Side-chain replacements in a nanobody against a bacterial four-helix bundle protein

The target was a bacterial protein that folds into a bundle of four helices. Its site was a helical surface where hydrophobic side chains lay among charged ones, and the binder was a 121-residue nanobody. All structures and binding effects described here were computed, and none was measured in an experiment.

Target sequence: MNKDSEFKGEPRIKDIRERIFAFAVRIVKLCQYLEKDTKVSKTLIIQLLKAGTSVGANLEEAQAGQSKPDFISKNAISLKEIRAADYWLRLILATNNFEEKVKSGIEELIGESSEIGKIIGSIIISAKKEV

Starting nanobody sequence: QVQLVESGGGLVQAGGSLRLSCAASGYTYLISAMGWFRQAPGKEREGVAAMKIYGGSTLYADSVKGRFTISRDKGKNTVYLQMDSLKPEDTATYYCAAEILIDVVNRELQWGQGTQVTVSS

Here is the predicted structure of the unmutated complex.
Amino acid sequence: MNKDSEFKGEPRIKDIRERIFAFAVRIVKLCQYLEKDTKVSKTLIIQLLKAGTSVGANLEEAQAGQSKPDFISKNAISLKEIRAADYWLRLILATNNFEEKVKSGIEELIGESSEIGKIIGSIIISAKKEV
Amino acid sequence: QVQLVESGGGLVQAGGSLRLSCAASGYTYLISAMGWFRQAPGKEREGVAAMKIYGGSTLYADSVKGRFTISRDKGKNTVYLQMDSLKPEDTATYYCAAEILIDVVNRELQWGQGTQVTVSS
């Protein structure tokens, strides 16, 4: 069921943009929370913040893109960033002892990053099939 | 700041059906879950059904399992409660609720104004 007559502005693209923005907000709030914990590596927090917020920034640049190759390129960068954010989340979780609520919150973000990665991957595949 | 507007309540005979809607507006990216609560006169407010906005997991009170279905319009921030096989015991004011993200551990509930559901014998 492919109705992609305009690869920008499709309902699927709008939905993922909003979802990725919500993800970025959650990353910022997590990083702010973690900055209060002196045992969590500040370097790891910075890496997470950079990767987690860059997903959306690159996706928004893709919407302003001038060509299909540019759109695909920017979405590929977003995909790399979401995978990096997933890695940093898992590393922070593995290297710290968190209370259950914090651990659960981080695990939810890991799950969300996996889902976002699948969606961005699908967008890239669909864009490559369009002539 | 999130606003919730319910609709779809009314009077129905036992065995009938109703569909409630809840439309969210404002900073909807802060919403992590949405659901329905109800309160009958003289009783405490109780959870009815809920779903996570992303991931799609759902939760139902035992008293409504198999009769009520929560769903979501993915293109909009609207959540529905399909209520089938209604009983007089389902009579209550039904409130939409949204779980608002504060930080990694803290959540806050935002409530709608409620819509009346009355199930007659």

Residues are numbered sequentially along each chain, without an antibody numbering scheme. In the starting model, the binder's Tyr29 (CDR1) lay against target Phe21 and Val25. In CDR2, Lys52 formed a salt bridge with target Glu108, and Tyr54 rested on target Arg19. CDR3 reached the target through positions 101, 102, 104 and 105. Each round was compared with the reference, the best design up to that point, which was initially the starting nanobody.

Round 1 put glycine in place of the binder's Leu30 and isoleucine in place of Val105, and the predicted effect was strongly negative. Leu30, in CDR1, had only grazed target Val25 and Lys29, while Val105 had sat against target Lys101 and Val102. The variant could not be placed reliably on the target, so its own contacts were unknown. Glycine may have loosened the loop, or isoleucine may have fitted poorly.

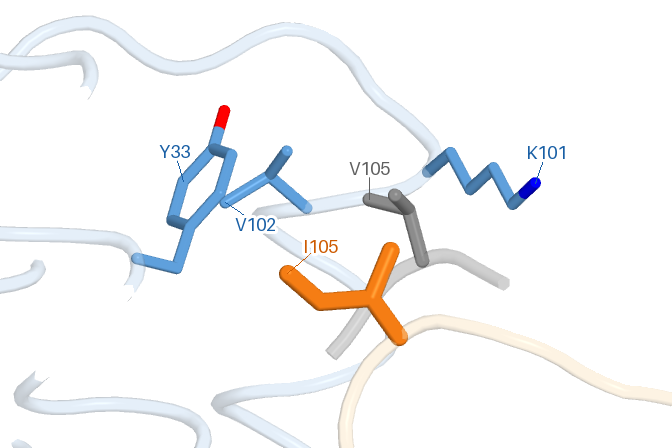
Isoleucine in place of binder Val105 near target Tyr33, Lys101 and Val102, with the old side chain gray, the new one orange and target residues blue. Only one of the repeated predictions is pictured each time, with dashes for its possible hydrogen bonds; the text goes by what most predictions agree on, which may be fewer bonds.

With valine in place of the binder's Tyr29 and glutamate in place of Val105, round 2 had a strongly negative predicted effect. No dependable binding position emerged. Valine offered less surface than the ring that had covered target Phe21 and Val25, and glutamate brought a charge toward the nonpolar target Val102.

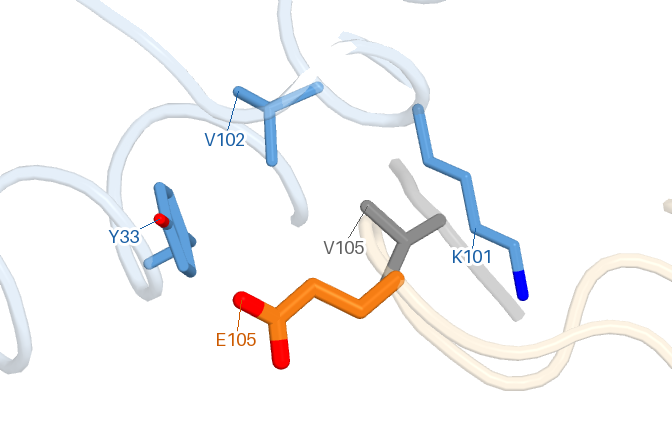
Glutamate in place of binder Val105, with target Tyr33, Lys101 and Val102.

Round 3 combined leucine in place of Glu99, phenylalanine in place of Val104 and leucine in place of Val105, all in the binder's CDR3. The predicted effect was neutral, and the reference was kept. Position 99 made no consistent contact before or after. Val104 had touched target Leu30, Tyr33 and Gly105, whereas Phe104 reached target Lys29, Leu30, Val102, Gly105, Ile106 and Leu109, and Leu105 picked up target Tyr33. The binder also shifted: its Tyr29 left target Phe21 and Val25 for Arg19, and its Lys52 lost the salt bridge. These losses may have cancelled the wider CDR3 packing.

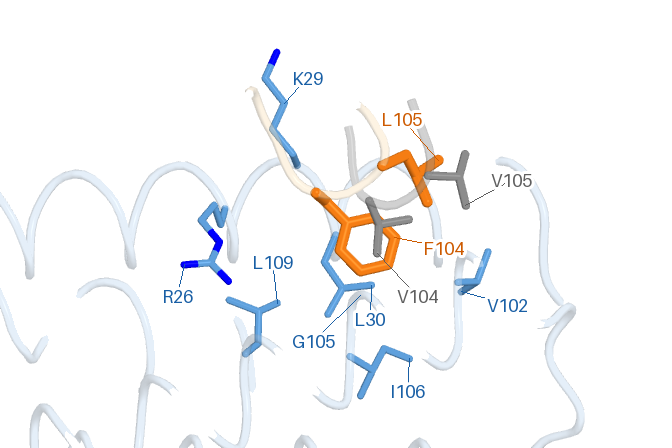
Phenylalanine and leucine in place of binder Val104 and Val105, with target Arg26, Lys29, Leu30, Val102, Gly105, Ile106 and Leu109.

In round 4, lysine in place of the binder's Tyr54 and serine in place of Val104 gave a strongly negative predicted effect. The model settled on no reliable complex. Lysine would have put a positive charge beside target Arg19, and the small, polar serine was probably a poor partner for target Leu30.

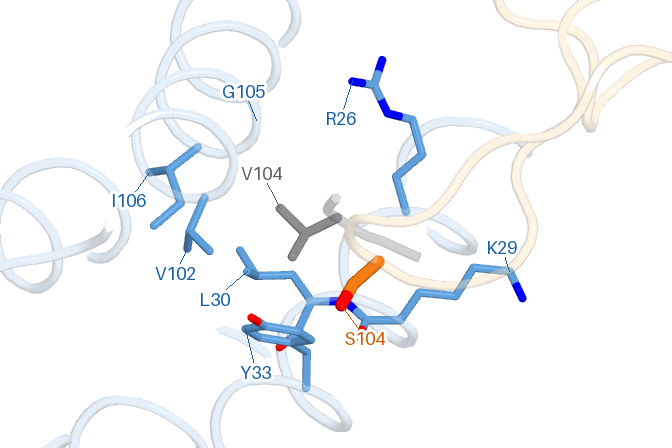
Serine in place of binder Val104, overlaid on the reference pose, with target Arg26, Lys29, Leu30, Tyr33, Val102, Gly105 and Ile106.

Round 5 introduced isoleucine in place of the binder's Leu30 and glutamate in place of Tyr54. Its predicted effect was also strongly negative, with the binding position uncertain. Glutamate might have paired with target Arg19, yet neither charge at position 54 had helped. That suggested a need for the ring, although the accompanying replacements could have been responsible.

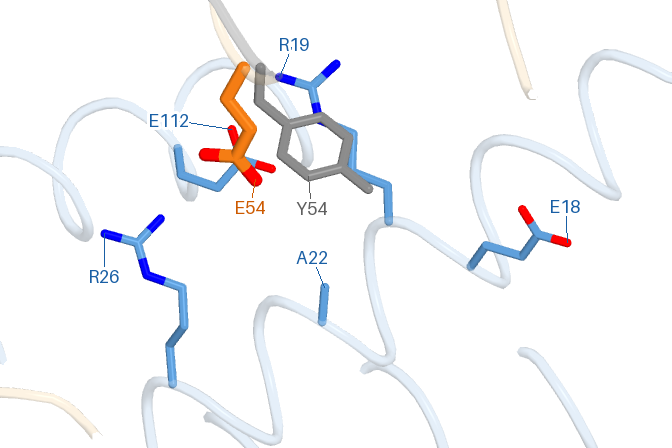
Glutamate in place of binder Tyr54, overlaid on the reference pose, with target Glu18, Arg19, Ala22, Arg26 and Glu112.

For round 6, the binder received arginine in place of Tyr29, lysine in place of Tyr54 and glutamate in place of Leu101, with a strongly negative predicted effect. Leu101 had lain against target Arg26 and Lys29, whose long side chains offer nonpolar surface as well as charge. No trustworthy complex remained, plausibly because charged groups had displaced packing residues in every CDR loop.

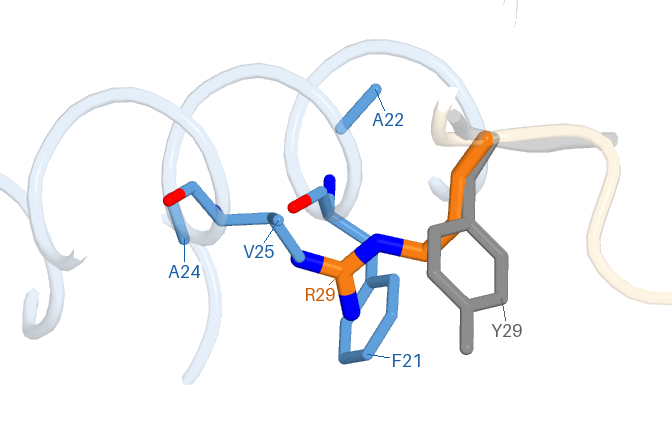
Arginine in place of binder Tyr29, overlaid on the reference pose, with target Phe21, Ala22, Ala24 and Val25.

Threonine in place of both Tyr29 and Gly55 of the binder, with serine in place of Leu101, made the predicted effect of round 7 strongly negative. The variant's placement was unresolved. Short polar side chains at 29 and 101 probably covered too little of the target. Gly55 had only brushed target Arg19, but its flexibility may have mattered to CDR2.

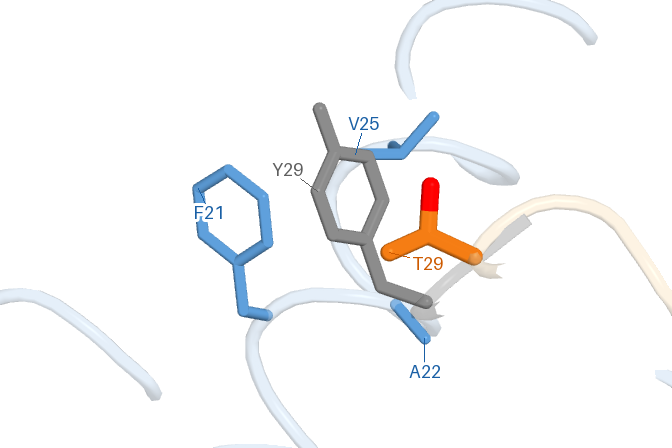
Threonine in place of binder Tyr29, with target Phe21, Ala22 and Val25.

Round 8 used phenylalanine in place of the binder's Leu30, proline in place of Leu101 and serine in place of Arg107. The predicted effect was plainly negative. Arg107, in CDR3, had been close to the like charge of target Arg26, so its removal could have relieved repulsion. The complex was nevertheless uncertain, perhaps because proline constrained the loop and gave up leucine's packing.

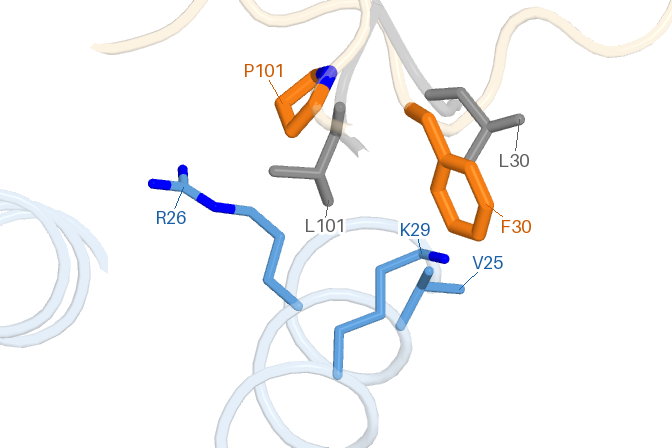
Phenylalanine and proline in place of binder Leu30 and Leu101, overlaid on the reference pose, with target Val25, Arg26 and Lys29.

Aspartate in place of the binder's Tyr29 and isoleucine in place of Val105 were paired in round 9, for a strongly negative predicted effect. Again no reliable binding position was found. A short, charged side chain seemed ill suited to target Phe21 and Val25, although Ile105 had also been present in round 1.

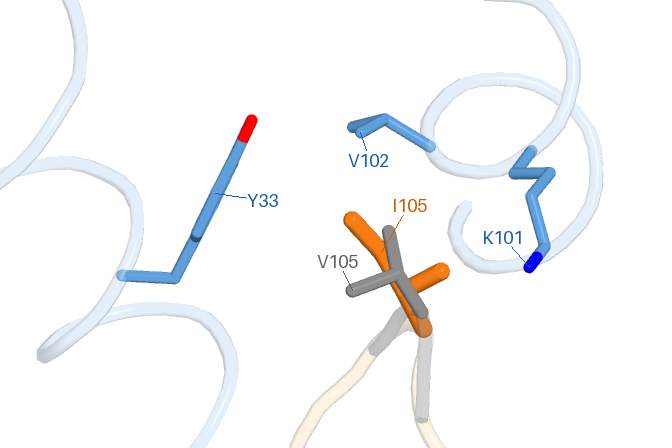
Isoleucine in place of binder Val105, with target Tyr33, Lys101 and Val102.

Round 10 had arginine in place of the binder's Gly55, valine in place of Ile102 and glutamate in place of Asp103, and its predicted effect was strongly negative. Ile102 had hydrogen-bonded through its backbone to target Lys29, and Asp103 had only skimmed target Tyr33. These contacts did not explain why the complex became uncertain, though arginine was the most drastic chemical change.

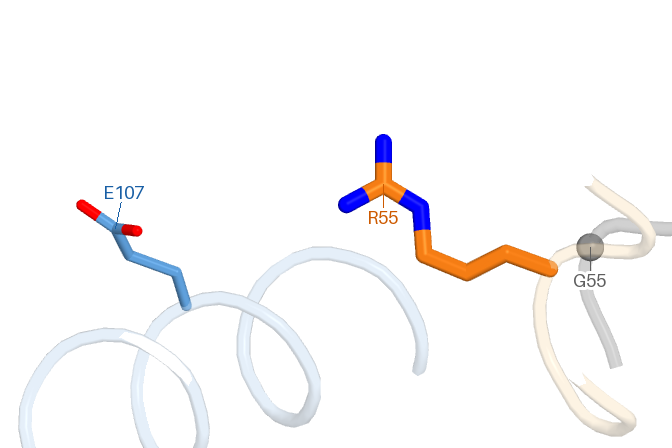
Arginine in place of binder Gly55, with target Glu107.

In round 11, the binder carried histidine in place of Gly55, alanine in place of Val105 and leucine in place of Arg107. The predicted effect was plainly negative, with no dependable placement. Any relief of repulsion from target Arg26 may have been outweighed by losing the glycine or by thinner packing against target Lys101 and Val102.

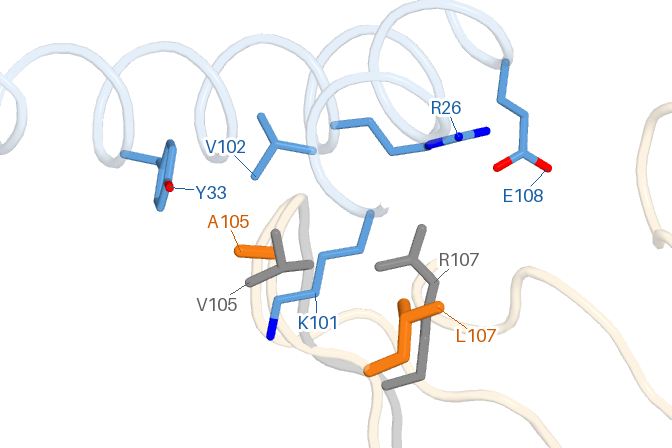
Alanine and leucine in place of binder Val105 and Arg107, with target Arg26, Tyr33, Lys101, Val102 and Glu108.

Round 12 paired valine in place of the binder's Ile102 with phenylalanine in place of Val104. The predicted effect was strongly positive, and this variant became the reference. The binder's Val102 kept the backbone hydrogen bond to target Lys29. Phe104 retained target Leu30, Tyr33 and Gly105 and added Lys29, Val102, Ile106 and Leu109, while the binder's Tyr54 moved from target Arg19 to Arg26. Unlike in round 3, the Tyr29 packing and the salt bridge survived. The ring probably filled a hydrophobic hollow between helices, though neither replacement was tested alone.

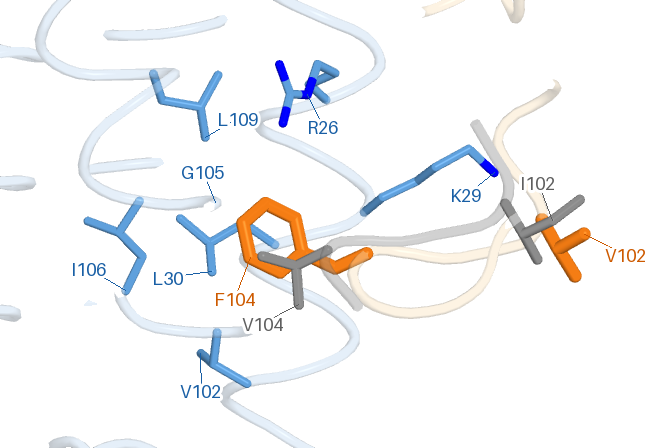
Phenylalanine and valine in place of binder Val104 and Ile102, with target Arg26, Lys29, Leu30, Val102, Gly105, Ile106 and Leu109.

Round 13 added isoleucine in place of the binder's Ser32, phenylalanine in place of Tyr54 and leucine in place of Glu99. With a plainly positive predicted effect, it supplied the new reference. Ser32, in CDR1, had made no consistent contact, whereas Ile32 lay against target Arg26. Phe54 kept the tyrosine's contacts with target Arg26 and Glu112 and gained Ala22 and Phe23, nonpolar neighbors that may suit a ring without a hydroxyl. Leu99 stayed clear of the target. The binder's Lys52 gained packing against target Glu108, and its Val105 lost packing against target Lys101. The benefit could not be assigned to one replacement.

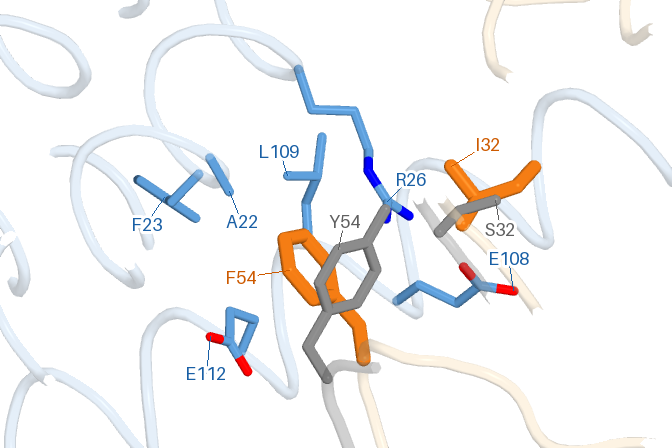
Phenylalanine and isoleucine in place of binder Tyr54 and Ser32, with target Ala22, Phe23, Arg26, Glu108, Leu109 and Glu112.

Aspartate in place of the binder's Tyr29 and tyrosine in place of Phe104 gave round 14 a strongly negative predicted effect. The complex was no longer reliably modelled. Aspartate removed the ring that lay on target Phe21, Ala22 and Val25, and tyrosine may have pushed a hydroxyl into the hydrophobic hollow. Since Asp29 had also featured in round 9, the tyrosine's share was unclear.

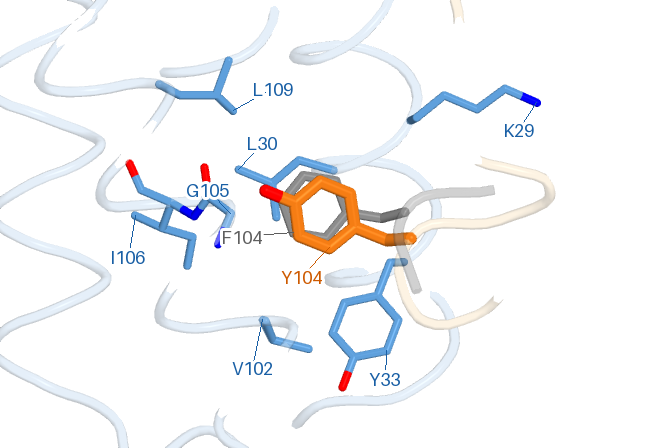
Tyrosine in place of binder Phe104, with target Lys29, Leu30, Tyr33, Val102, Gly105, Ile106 and Leu109.

Round 15 placed asparagine in place of the binder's Lys52 and glutamine in place of Val102, and the predicted effect was plainly negative. Gln102 preserved the backbone hydrogen bond to target Lys29. The shorter, uncharged Asn52 hardly reached target Glu108, making the lost salt bridge and packing the likelier cause.

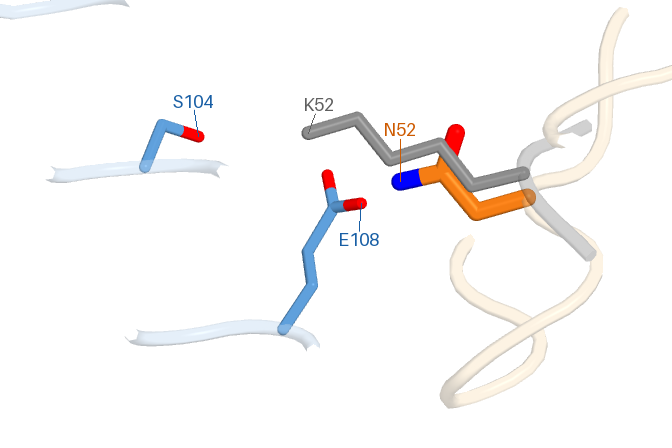
Asparagine in place of binder Lys52, with target Ser104 and Glu108.

The round 13 design was the best overall, carrying Ile32, Phe54, Leu99, Val102 and Phe104. Its interface was modelled with confidence, and its predicted binding was far better than that of the starting nanobody.

Final nanobody sequence: QVQLVESGGGLVQAGGSLRLSCAASGYTYLIIAMGWFRQAPGKEREGVAAMKIFGGSTLYADSVKGRFTISRDKGKNTVYLQMDSLKPEDTATYYCAALILVDFVNRELQWGQGTQVTVSS

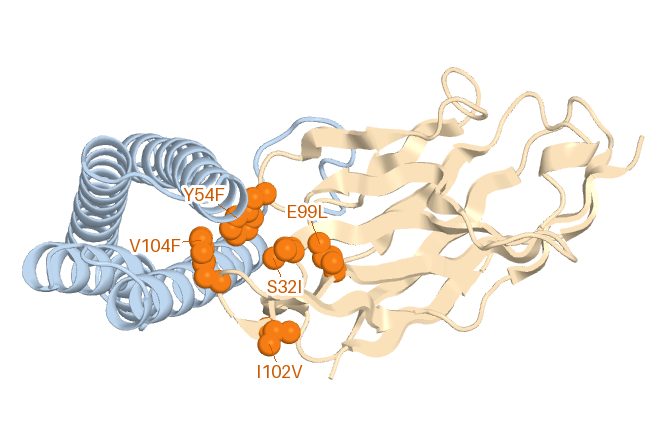
The final complex, with the target pale blue, the binder pale orange and side chains that differ from the start as orange spheres.

For this target, the predictions favored hydrophobic packing supported by a salt bridge. They favored phenylalanine at binder position 104, among target Leu30, Ile106 and Leu109, and aromatic rings at 29, over target Phe21 and Val25, and at 54, by target Ala22 and Phe23. Aliphatic side chains suited binder positions 32 and 101, along target Arg26, and valine suited 105, beside target Tyr33. Lysine was preferred at 52, facing target Glu108, while position 102 held target Lys29 through its backbone with each side chain modelled there. Although replacements were always tested in combination, the predictions argued against charged or small polar residues at the packing positions, and against giving up the binder's Gly55 or Lys52.